The target is a DUF2442 domain-containing protein from Acidobacteriota.

Target sequence: MIKIIEARALSPYRLYVKFSDGEEGEIDLSALAGQGVFAAWNDPEFFKRVHISSTGRSLEWGNLIDLCADSLYMSLTGQSPQELFPKLAHEGMRA

Starting nanobody, numbered sequentially along its chain: QVQLVESGGGSVQAGGSLRLSCAASGNTKIILVMGWFRQAPGKEREGVAALLVKRGTTYYADSVKGRFTVSLDNAKNTVYLQMNSLKPEDTALYYCAAMGLYSSPSEFGEDGFNYWGQGTQVTVSA

Folding the sequences together gives this model.
Amino acid sequence: MIKIIEARALSPYRLYVKFSDGEEGEIDLSALAGQGVFAAWNDPEFFKRVHISSTGRSLEWGNLIDLCADSLYMSLTGQSPQELFPKLAHEGMRA
Amino acid sequence: QVQLVESGGGSVQAGGSLRLSCAASGNTKIILVMGWFRQAPGKEREGVAALLVKRGTTYYADSVKGRFTVSLDNAKNTVYLQMNSLKPEDTALYYCAAMGLYSSPSEFGEDGFNYWGQGTQVTVSA
């Protein structure tokens, strides 16, 4: 399983993340901002307090917001981190 | 919140073609994966095809590979399933599903599809 090994807030609502397989980069979370529990990110100091969970399997903001490593990985890379769809075969080429 | 509405189902003779559509609305920017599932009478629901939105990477079940094509029109927030060379075994209720970026710690993998359409019937006669 891939894990998050580095994470930091760059600006509302952008993060730098690095994964255990070496993939790294910026993720834009603005599509979530202001909706439901993500309204808490309207406070930029709260957004800055992102941390990696003890398992490395999520990013957390207090006990309120939790984002899964696999979803963040797909958001960053556009690729599945492992056999996400075990009954489906990868085509390799887009139409 | 994301809503999915399927259309394009119907009846066709074996060897024929159908094109299913799935229009997404609401906060569509959170969608990471669009997928098609189907359930035949007396069988468990199975994955048919999936498309990762960012790069357009596609996945297919072995039973449909070479016959079905999933594609996305980002401008219309609509995913399509082109079904060619249809067989009676393809008869099923077809569902559009989407996997989004989550705030919840609980779900990833096949069960990570949080948004589902109502389903559209495809019937293929011999």

All structures and effects described here are computed predictions, judged at the interface, and none has been measured.

Changing the nanobody's Lys54 to Glu and Phe108 to Thr gives a mutant that is less likely to bind, by the model. In the starting design, our template, Lys54 in CDR2 hydrogen-bonds to the backbone of target Ser75, while Phe108 in CDR3 lies against target Cys68, Asp70, Ser71, Met74 and Leu84. The mutant cannot be placed reliably. Ser75 is near the end of a helix, where exposed carbonyls generally suit a positive charge, so the glutamate is a plausible cause.

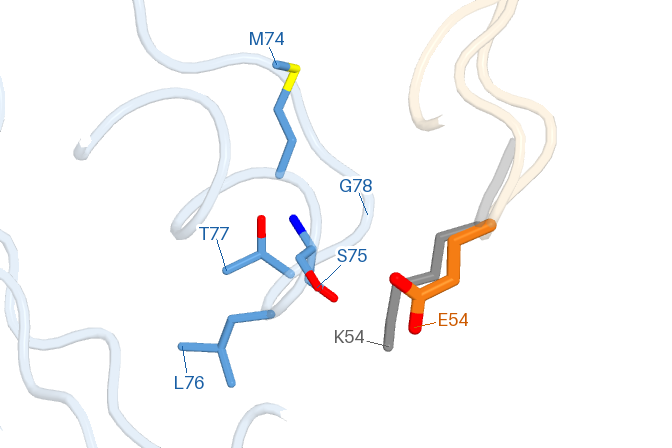
Lys54 to Glu beside target Ser75 to Gly78, with the old side chain gray, the new one orange and target residues blue. Only one of the repeated predictions is pictured each time, with dashes for its possible hydrogen bonds; the text counts only contacts that most of the models share.

The mutant with Arg55 to His, Ser104 to Asn and Pro105 to His ranks about level with the template. His55 keeps the arginine's contact with target Gly78 but loses Gln79. In CDR3, Asn104 gives up a faint contact with target Asp66 and His105 gains one with Cys68. These small exchanges are not kept.

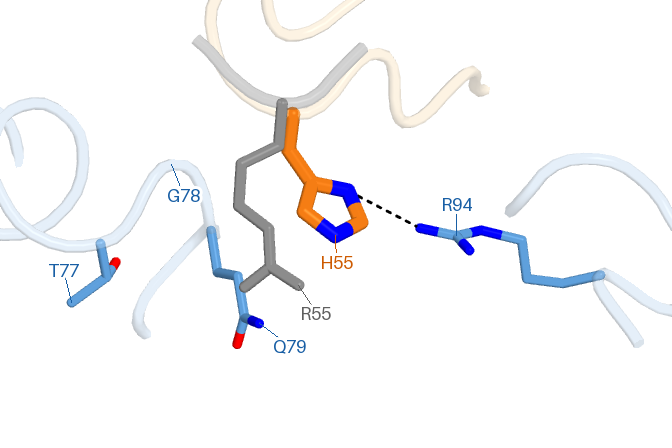
Arg55 to His near target Gly78 and Gln79.

Leu52 to Ile with Tyr102 to Phe is predicted to be harmless, though no improvement. In CDR2, Ile52 still meets target Gln79 and Ser80, trading Phe85 for Gly78. Phe102 grazes target Leu67, Cys68 and Ser71 as the tyrosine did, suggesting that the hydroxyl contributes little. The template stays.

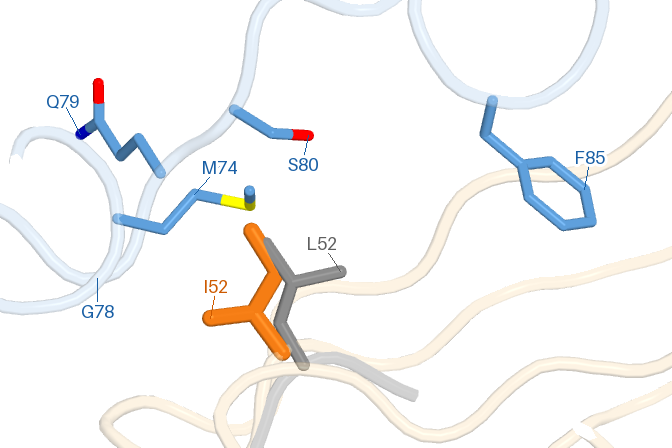
Leu52 to Ile among target Gly78, Gln79, Ser80 and Phe85.

Combining Ile30 to Asp, Leu32 to Phe and Glu110 to Asn produces what is expected to be a weaker binder. In the template's CDR1, Ile30 rests on target Ala31 and Leu32, and the nanobody's own Leu32 on target Ser71, Met74 and Ser75. Glu110 has no lasting contact. The mutant has no dependable binding position, perhaps because it puts a charge against nonpolar residues and a bulky ring against a helix.

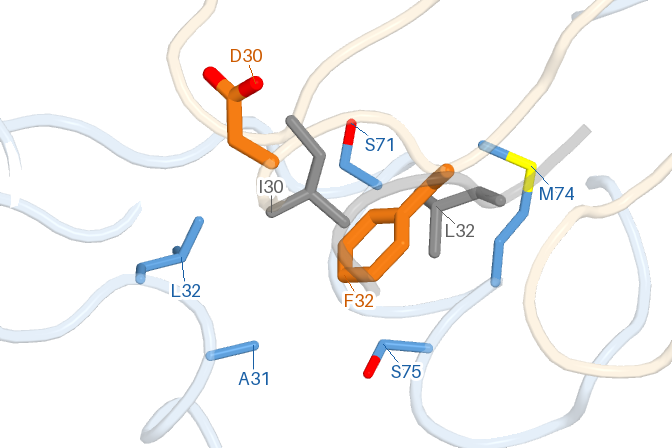
Leu32 to Phe and Ile30 to Asp, facing target Ala31, Leu32, Ser71, Met74 and Ser75.

With Asn27 to Gln and Arg55 to Gln, the design ranks lower. Asn27 in CDR1 had hydrogen-bonded to target Gln35 and the Ala31 backbone, and Arg55 had lain along target Gly78 and Gln79. The model now finds no convincing arrangement. A longer amide at 27 may overshoot its partners, although either change could be responsible.

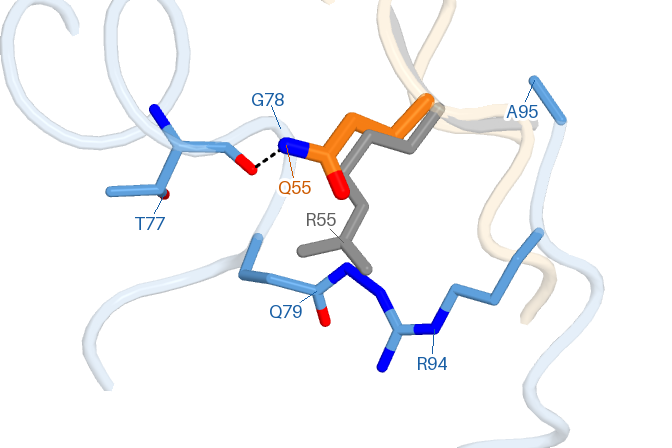
Arg55 to Gln near target Gly78 and Gln79.

Lys29 to Leu together with Phe108 to Tyr leaves predicted binding essentially unchanged, and is not adopted. Either residue at 29 only brushes target Ala31. Tyr108 loses most of the phenylalanine's packing, retaining light contact with target Cys68 and Ser71. New contacts elsewhere, including nanobody Met99 with target Met74, may compensate.

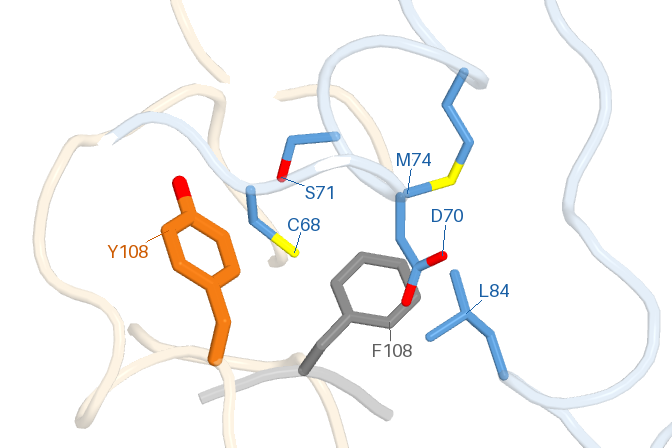
Phe108 to Tyr beside target Cys68, Ser71 and Met74.

The mutant carrying Tyr102 to Glu and Phe108 to Leu is predicted to bind far more tightly. Where Tyr102 skimmed target Leu67, Cys68 and Ser71, Glu102 packs against Phe38. Leu108 keeps target Leu84 and meets Pro81 and Gln82 in place of the phenylalanine's other partners. CDR3 appears to find a better seating, though the credit cannot be divided between the changes. This mutant becomes the template.

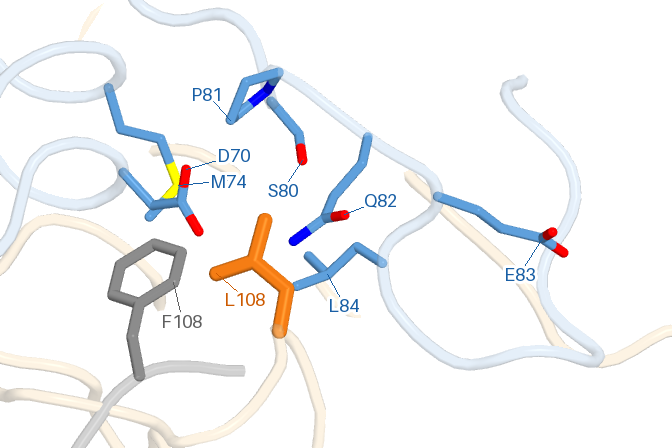
Phe108 to Leu near target Pro81, Gln82 and Leu84, with the old binder overlaid on the new pose.

Tyr59 to Asp with Leu101 to Ile is predicted to be helpful, and both changes are carried forward. Tyr59 in CDR2 covered target Leu84, Leu88 and His90, whereas Asp59 only grazes Leu84 and Phe85. In CDR3, Ile101 stays on target Leu32 and exchanges Leu29 and Ser71 for Ser75. The branched side chain may fit better between these helices, but the contacts alone do not explain the gain.

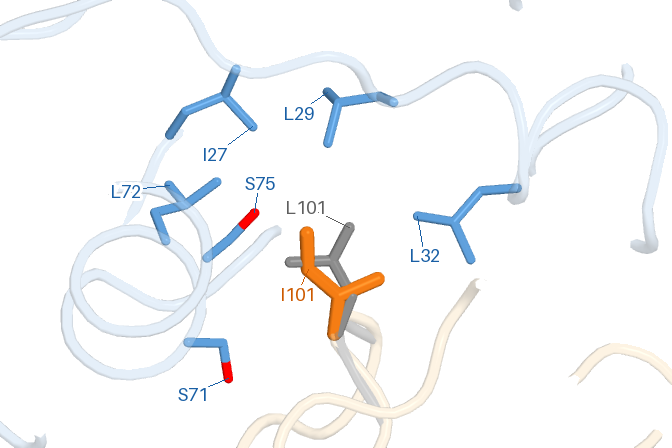
Leu101 to Ile among target Leu29, Leu32, Ser71 and Ser75.

A mutant with Thr57 to Ser, Asp59 to Tyr and Ile101 to Leu ranks lower. Ser57 in CDR2 remains marginal, lightly touching target Gly78 and now His90. The two reversions restore the earlier packing, Tyr59 on target Leu84, Leu88 and His90, and Leu101 on target Leu29 and Ser71. This agrees with the previous comparison: broader contact need not mean a better design.

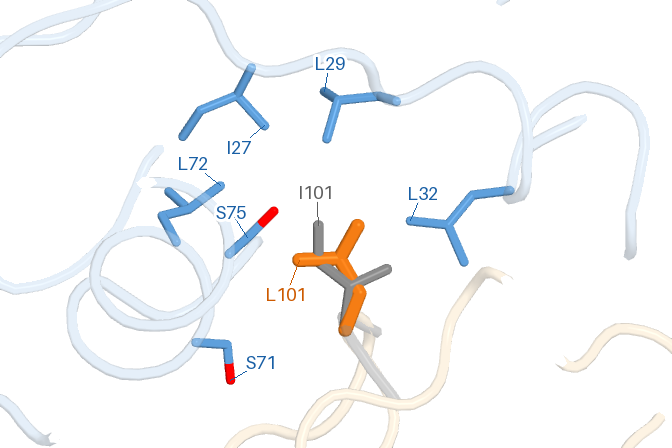
Ile101 to Leu among target Leu29, Leu32, Ser71 and Ser75.

Ile30 to Val, Met99 to Arg and Ser103 to Phe together give what is expected to be a stronger binder, which becomes the template. Met99 in CDR3 scarcely reached target Met74 and Leu84. Arg99 packs on Met74 and hydrogen-bonds to target Ser71, a sensible use of its long stem and polar tip. Position 103 loses its own backbone bond to Ser71 and brushes target Asp66 to Cys68, while Val30 keeps target Leu32 but releases Ala31. Nanobody Thr57 also gains a hydrogen bond to target Gln79. Any of these could contribute.

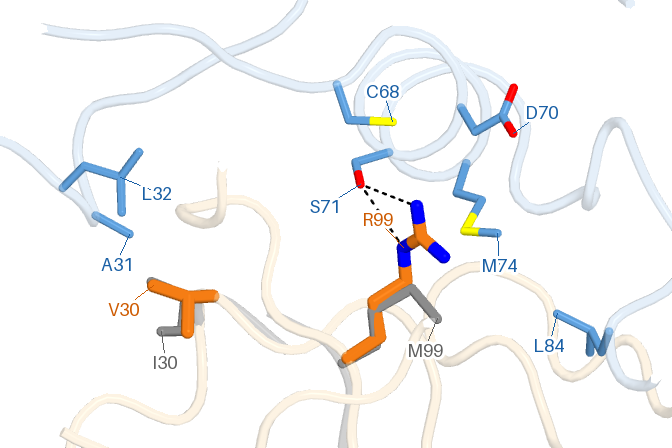
Met99 to Arg and Ile30 to Val, with target Ser71, Met74, Ala31 and Leu32.

Lys54 to His plus Glu110 to Tyr is predicted to be harmful. His54 loses the lysine's bond to the target Ser75 backbone and its packing on Leu76, and nanobody Thr57 lets go of target Gln79. Tyr110 reaches target Lys87, where the glutamate had no stable partner, but this apparently cannot offset the losses in CDR2.

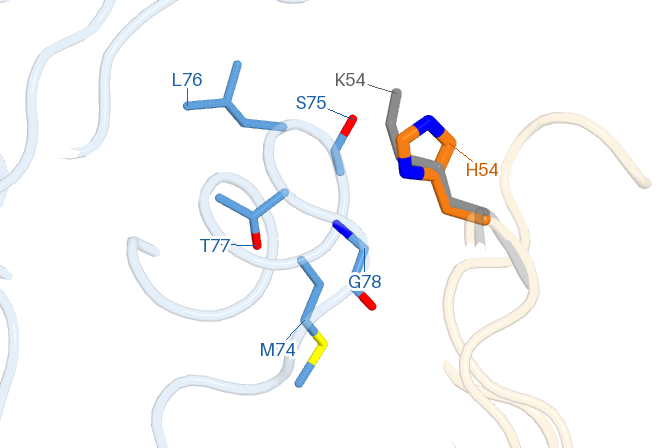
Lys54 to His beside target Ser75, Leu76 and Gly78.

The design with Leu52 to Arg and Arg99 to Tyr is much less likely to bind, by the model. Leu52 was nestled against target Met74, Gly78, Gln79 and Ser80, whereas Arg52 makes only glancing contact. The nanobody shifts, and its Thr57 loses hydrogen bonds to target Gly78 and Gln79. Tyr99 preserves the arginine's contacts with target Ser71 and Met74, so suspicion falls mainly on the long, charged residue at 52.

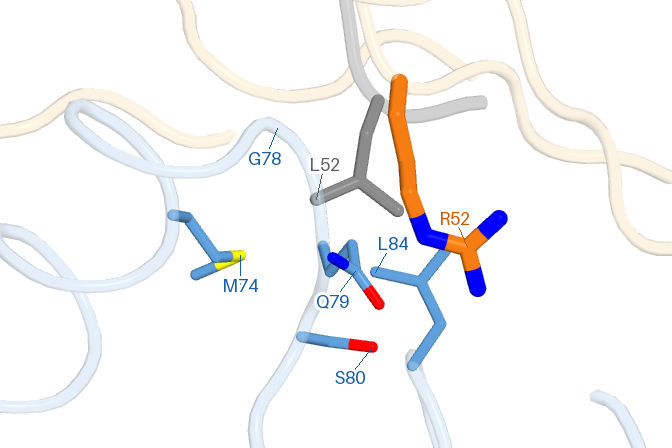
Leu52 to Arg near target Met74, Gly78, Gln79 and Ser80.

Pro105 to Thr with Leu108 to Ile makes little difference to the ranking, so the template stands. Thr105 trades the proline's packing on target Ser58 and Cys68 for hydrogen bonds to Asp66. Ile108 rests on target Cys68, as Leu108 does in this template. This part of CDR3 seems to accept either packing or polar contact.

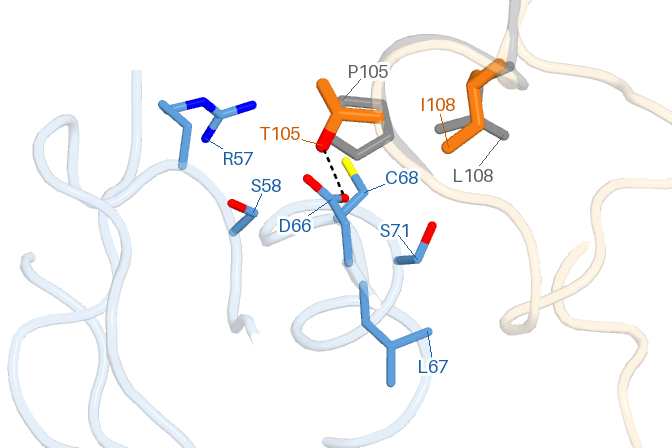
Pro105 to Thr and Leu108 to Ile, with target Ser58, Asp66 and Cys68.

Changing Arg55 to Ala and Glu102 to Asp yields a mutant predicted to bind more weakly. Ala55 still touches target Gly78 but lacks the arginine's hydrogen bond to the Thr77 backbone, and its neighbors Leu52, Lys54 and Thr57 lose contacts nearby. Asp102 meets target Leu32 and Phe38 just as the glutamate does. A loosened CDR2 is therefore the more visible explanation.

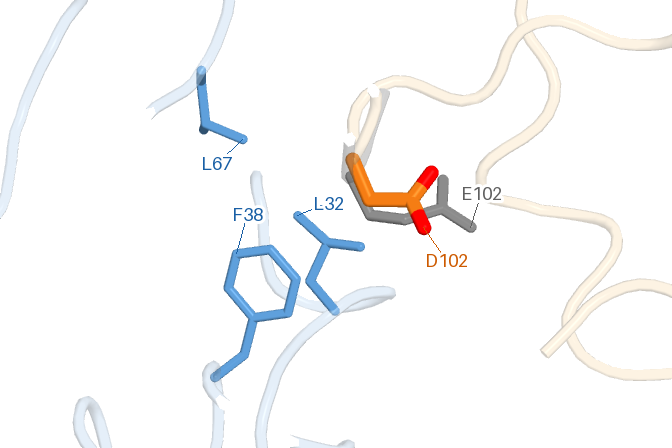
Glu102 to Asp beside target Leu32 and Phe38.

Gly100 to Glu combined with Glu102 to Lys ranks far lower. Glu100, like the glycine, only skims target Ser71, and Lys102 still lies on target Leu32 and Phe38. Elsewhere, nanobody Thr57 loses target Gln79, and framework Glu44 comes close to the like-charged target Glu91. Losing glycine's flexibility or reversing the charge at 102 may disturb the seating, but the local contacts do not distinguish these possibilities.

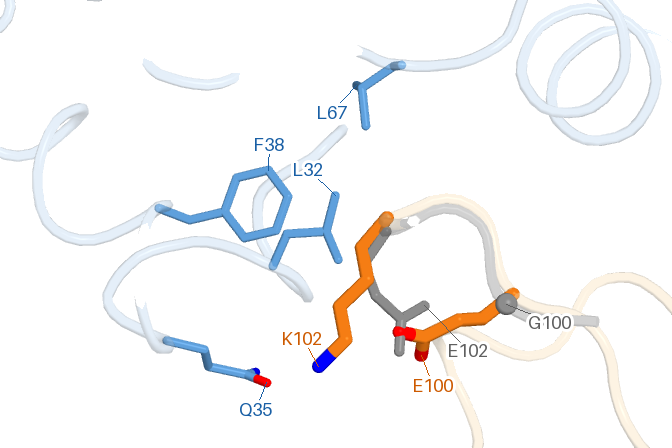
Glu102 to Lys and Gly100 to Glu, near target Leu32, Gln35 and Phe38.

The mutant with Val30 to Pro and Ser104 to Asn is expected to be a much weaker binder. Locally it gains: Pro30 adds target Ala31 to its Leu32 contact, and Asn104 adds a hydrogen bond to target Asp66. Yet nanobody Thr57 loses its bonds to target Gly78 and Gln79. Since Asn104 was tolerated in an earlier mutant, proline's constraint on the CDR1 backbone is the likelier cause.

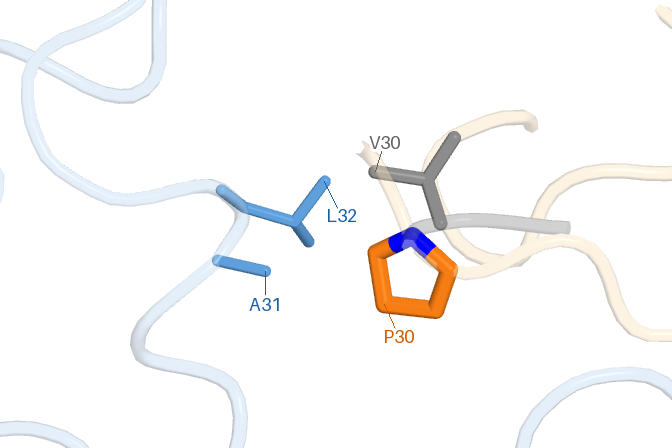
Val30 to Pro beside target Ala31 and Leu32.

Lys54 to His with Arg99 to His is predicted to be very harmful. His54 bonds to the backbone of target Gly78 instead of Ser75, and nanobody Thr57 again loses target Gln79. His99 keeps the contacts with target Ser71 and Met74, although nanobody Leu32 loses Met74. The drop exceeds that of the other His54 mutant, hinting that arginine offers something at 99, such as charge or reach, that histidine does not.

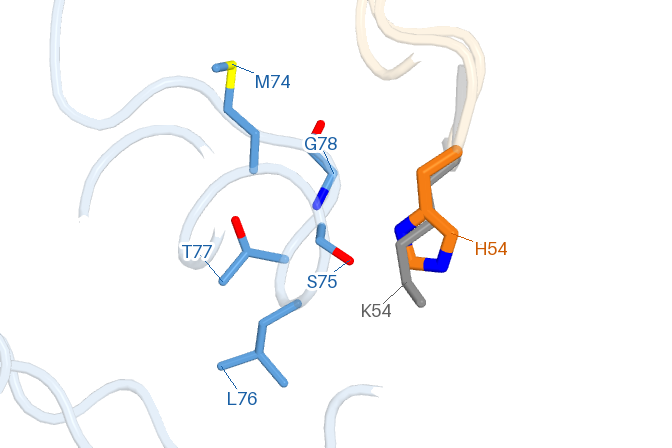
Lys54 to His along target Met74 to Gly78.

The best design carries Ile30 to Val, Tyr59 to Asp, Met99 to Arg, Leu101 to Ile, Tyr102 to Glu, Ser103 to Phe and Phe108 to Leu. It ranks far higher than the start, and its interface is predicted with confidence.

Final sequence: QVQLVESGGGSVQAGGSLRLSCAASGNTKVILVMGWFRQAPGKEREGVAALLVKRGTTDYADSVKGRFTVSLDNAKNTVYLQMNSLKPEDTALYYCAARGIEFSPSELGEDGFNYWGQGTQVTVSA

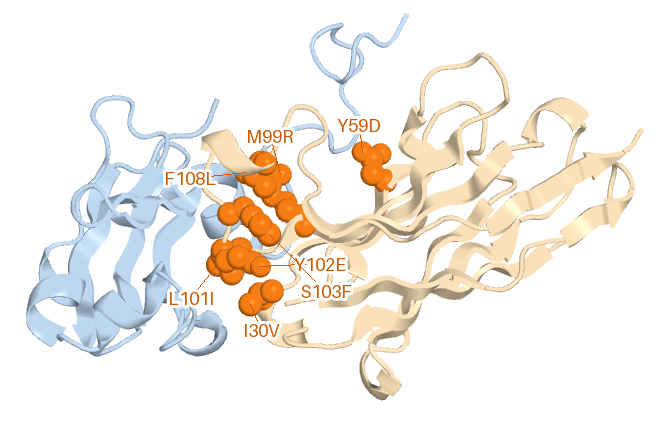
The final complex, with the target pale blue, the nanobody pale orange and side chains that differ from the start as orange spheres.

The predictions favor a binder that grips the target helix bearing Ser71, Met74 and Ser75, and the loop after it. On the nanobody, that means aliphatic leucines at 32 and 52 against target Met74, and Arg99 reaching target Ser71. Lys54 and Arg55 supply long, positive hydrogen-bond donors to the target backbone at Ser75 and Thr77. Thr57 bonds to target Gly78 and Gln79, and every mutant that loses either bond ranks lower.

Beside this core, the model favors compact hydrophobic residues at nanobody positions 30 and 101 against target Leu32, Glu102 beside target Phe38, and Asn27 bonding to target Ala31 and Gln35. The small Asp59 meets target Leu84, while the nanobody's Phe37 and Ala50 cover target Phe85. Leucine or isoleucine serves at 108, and 105 accepts proline or threonine.

The changes to avoid, by these predictions, are replacing Lys54, Arg99 or Gly100, putting arginine at 52 or lysine at 102, trimming 55 to alanine, and placing aspartate or proline at 30. Each was tried alongside other changes, so these cautions remain inferences.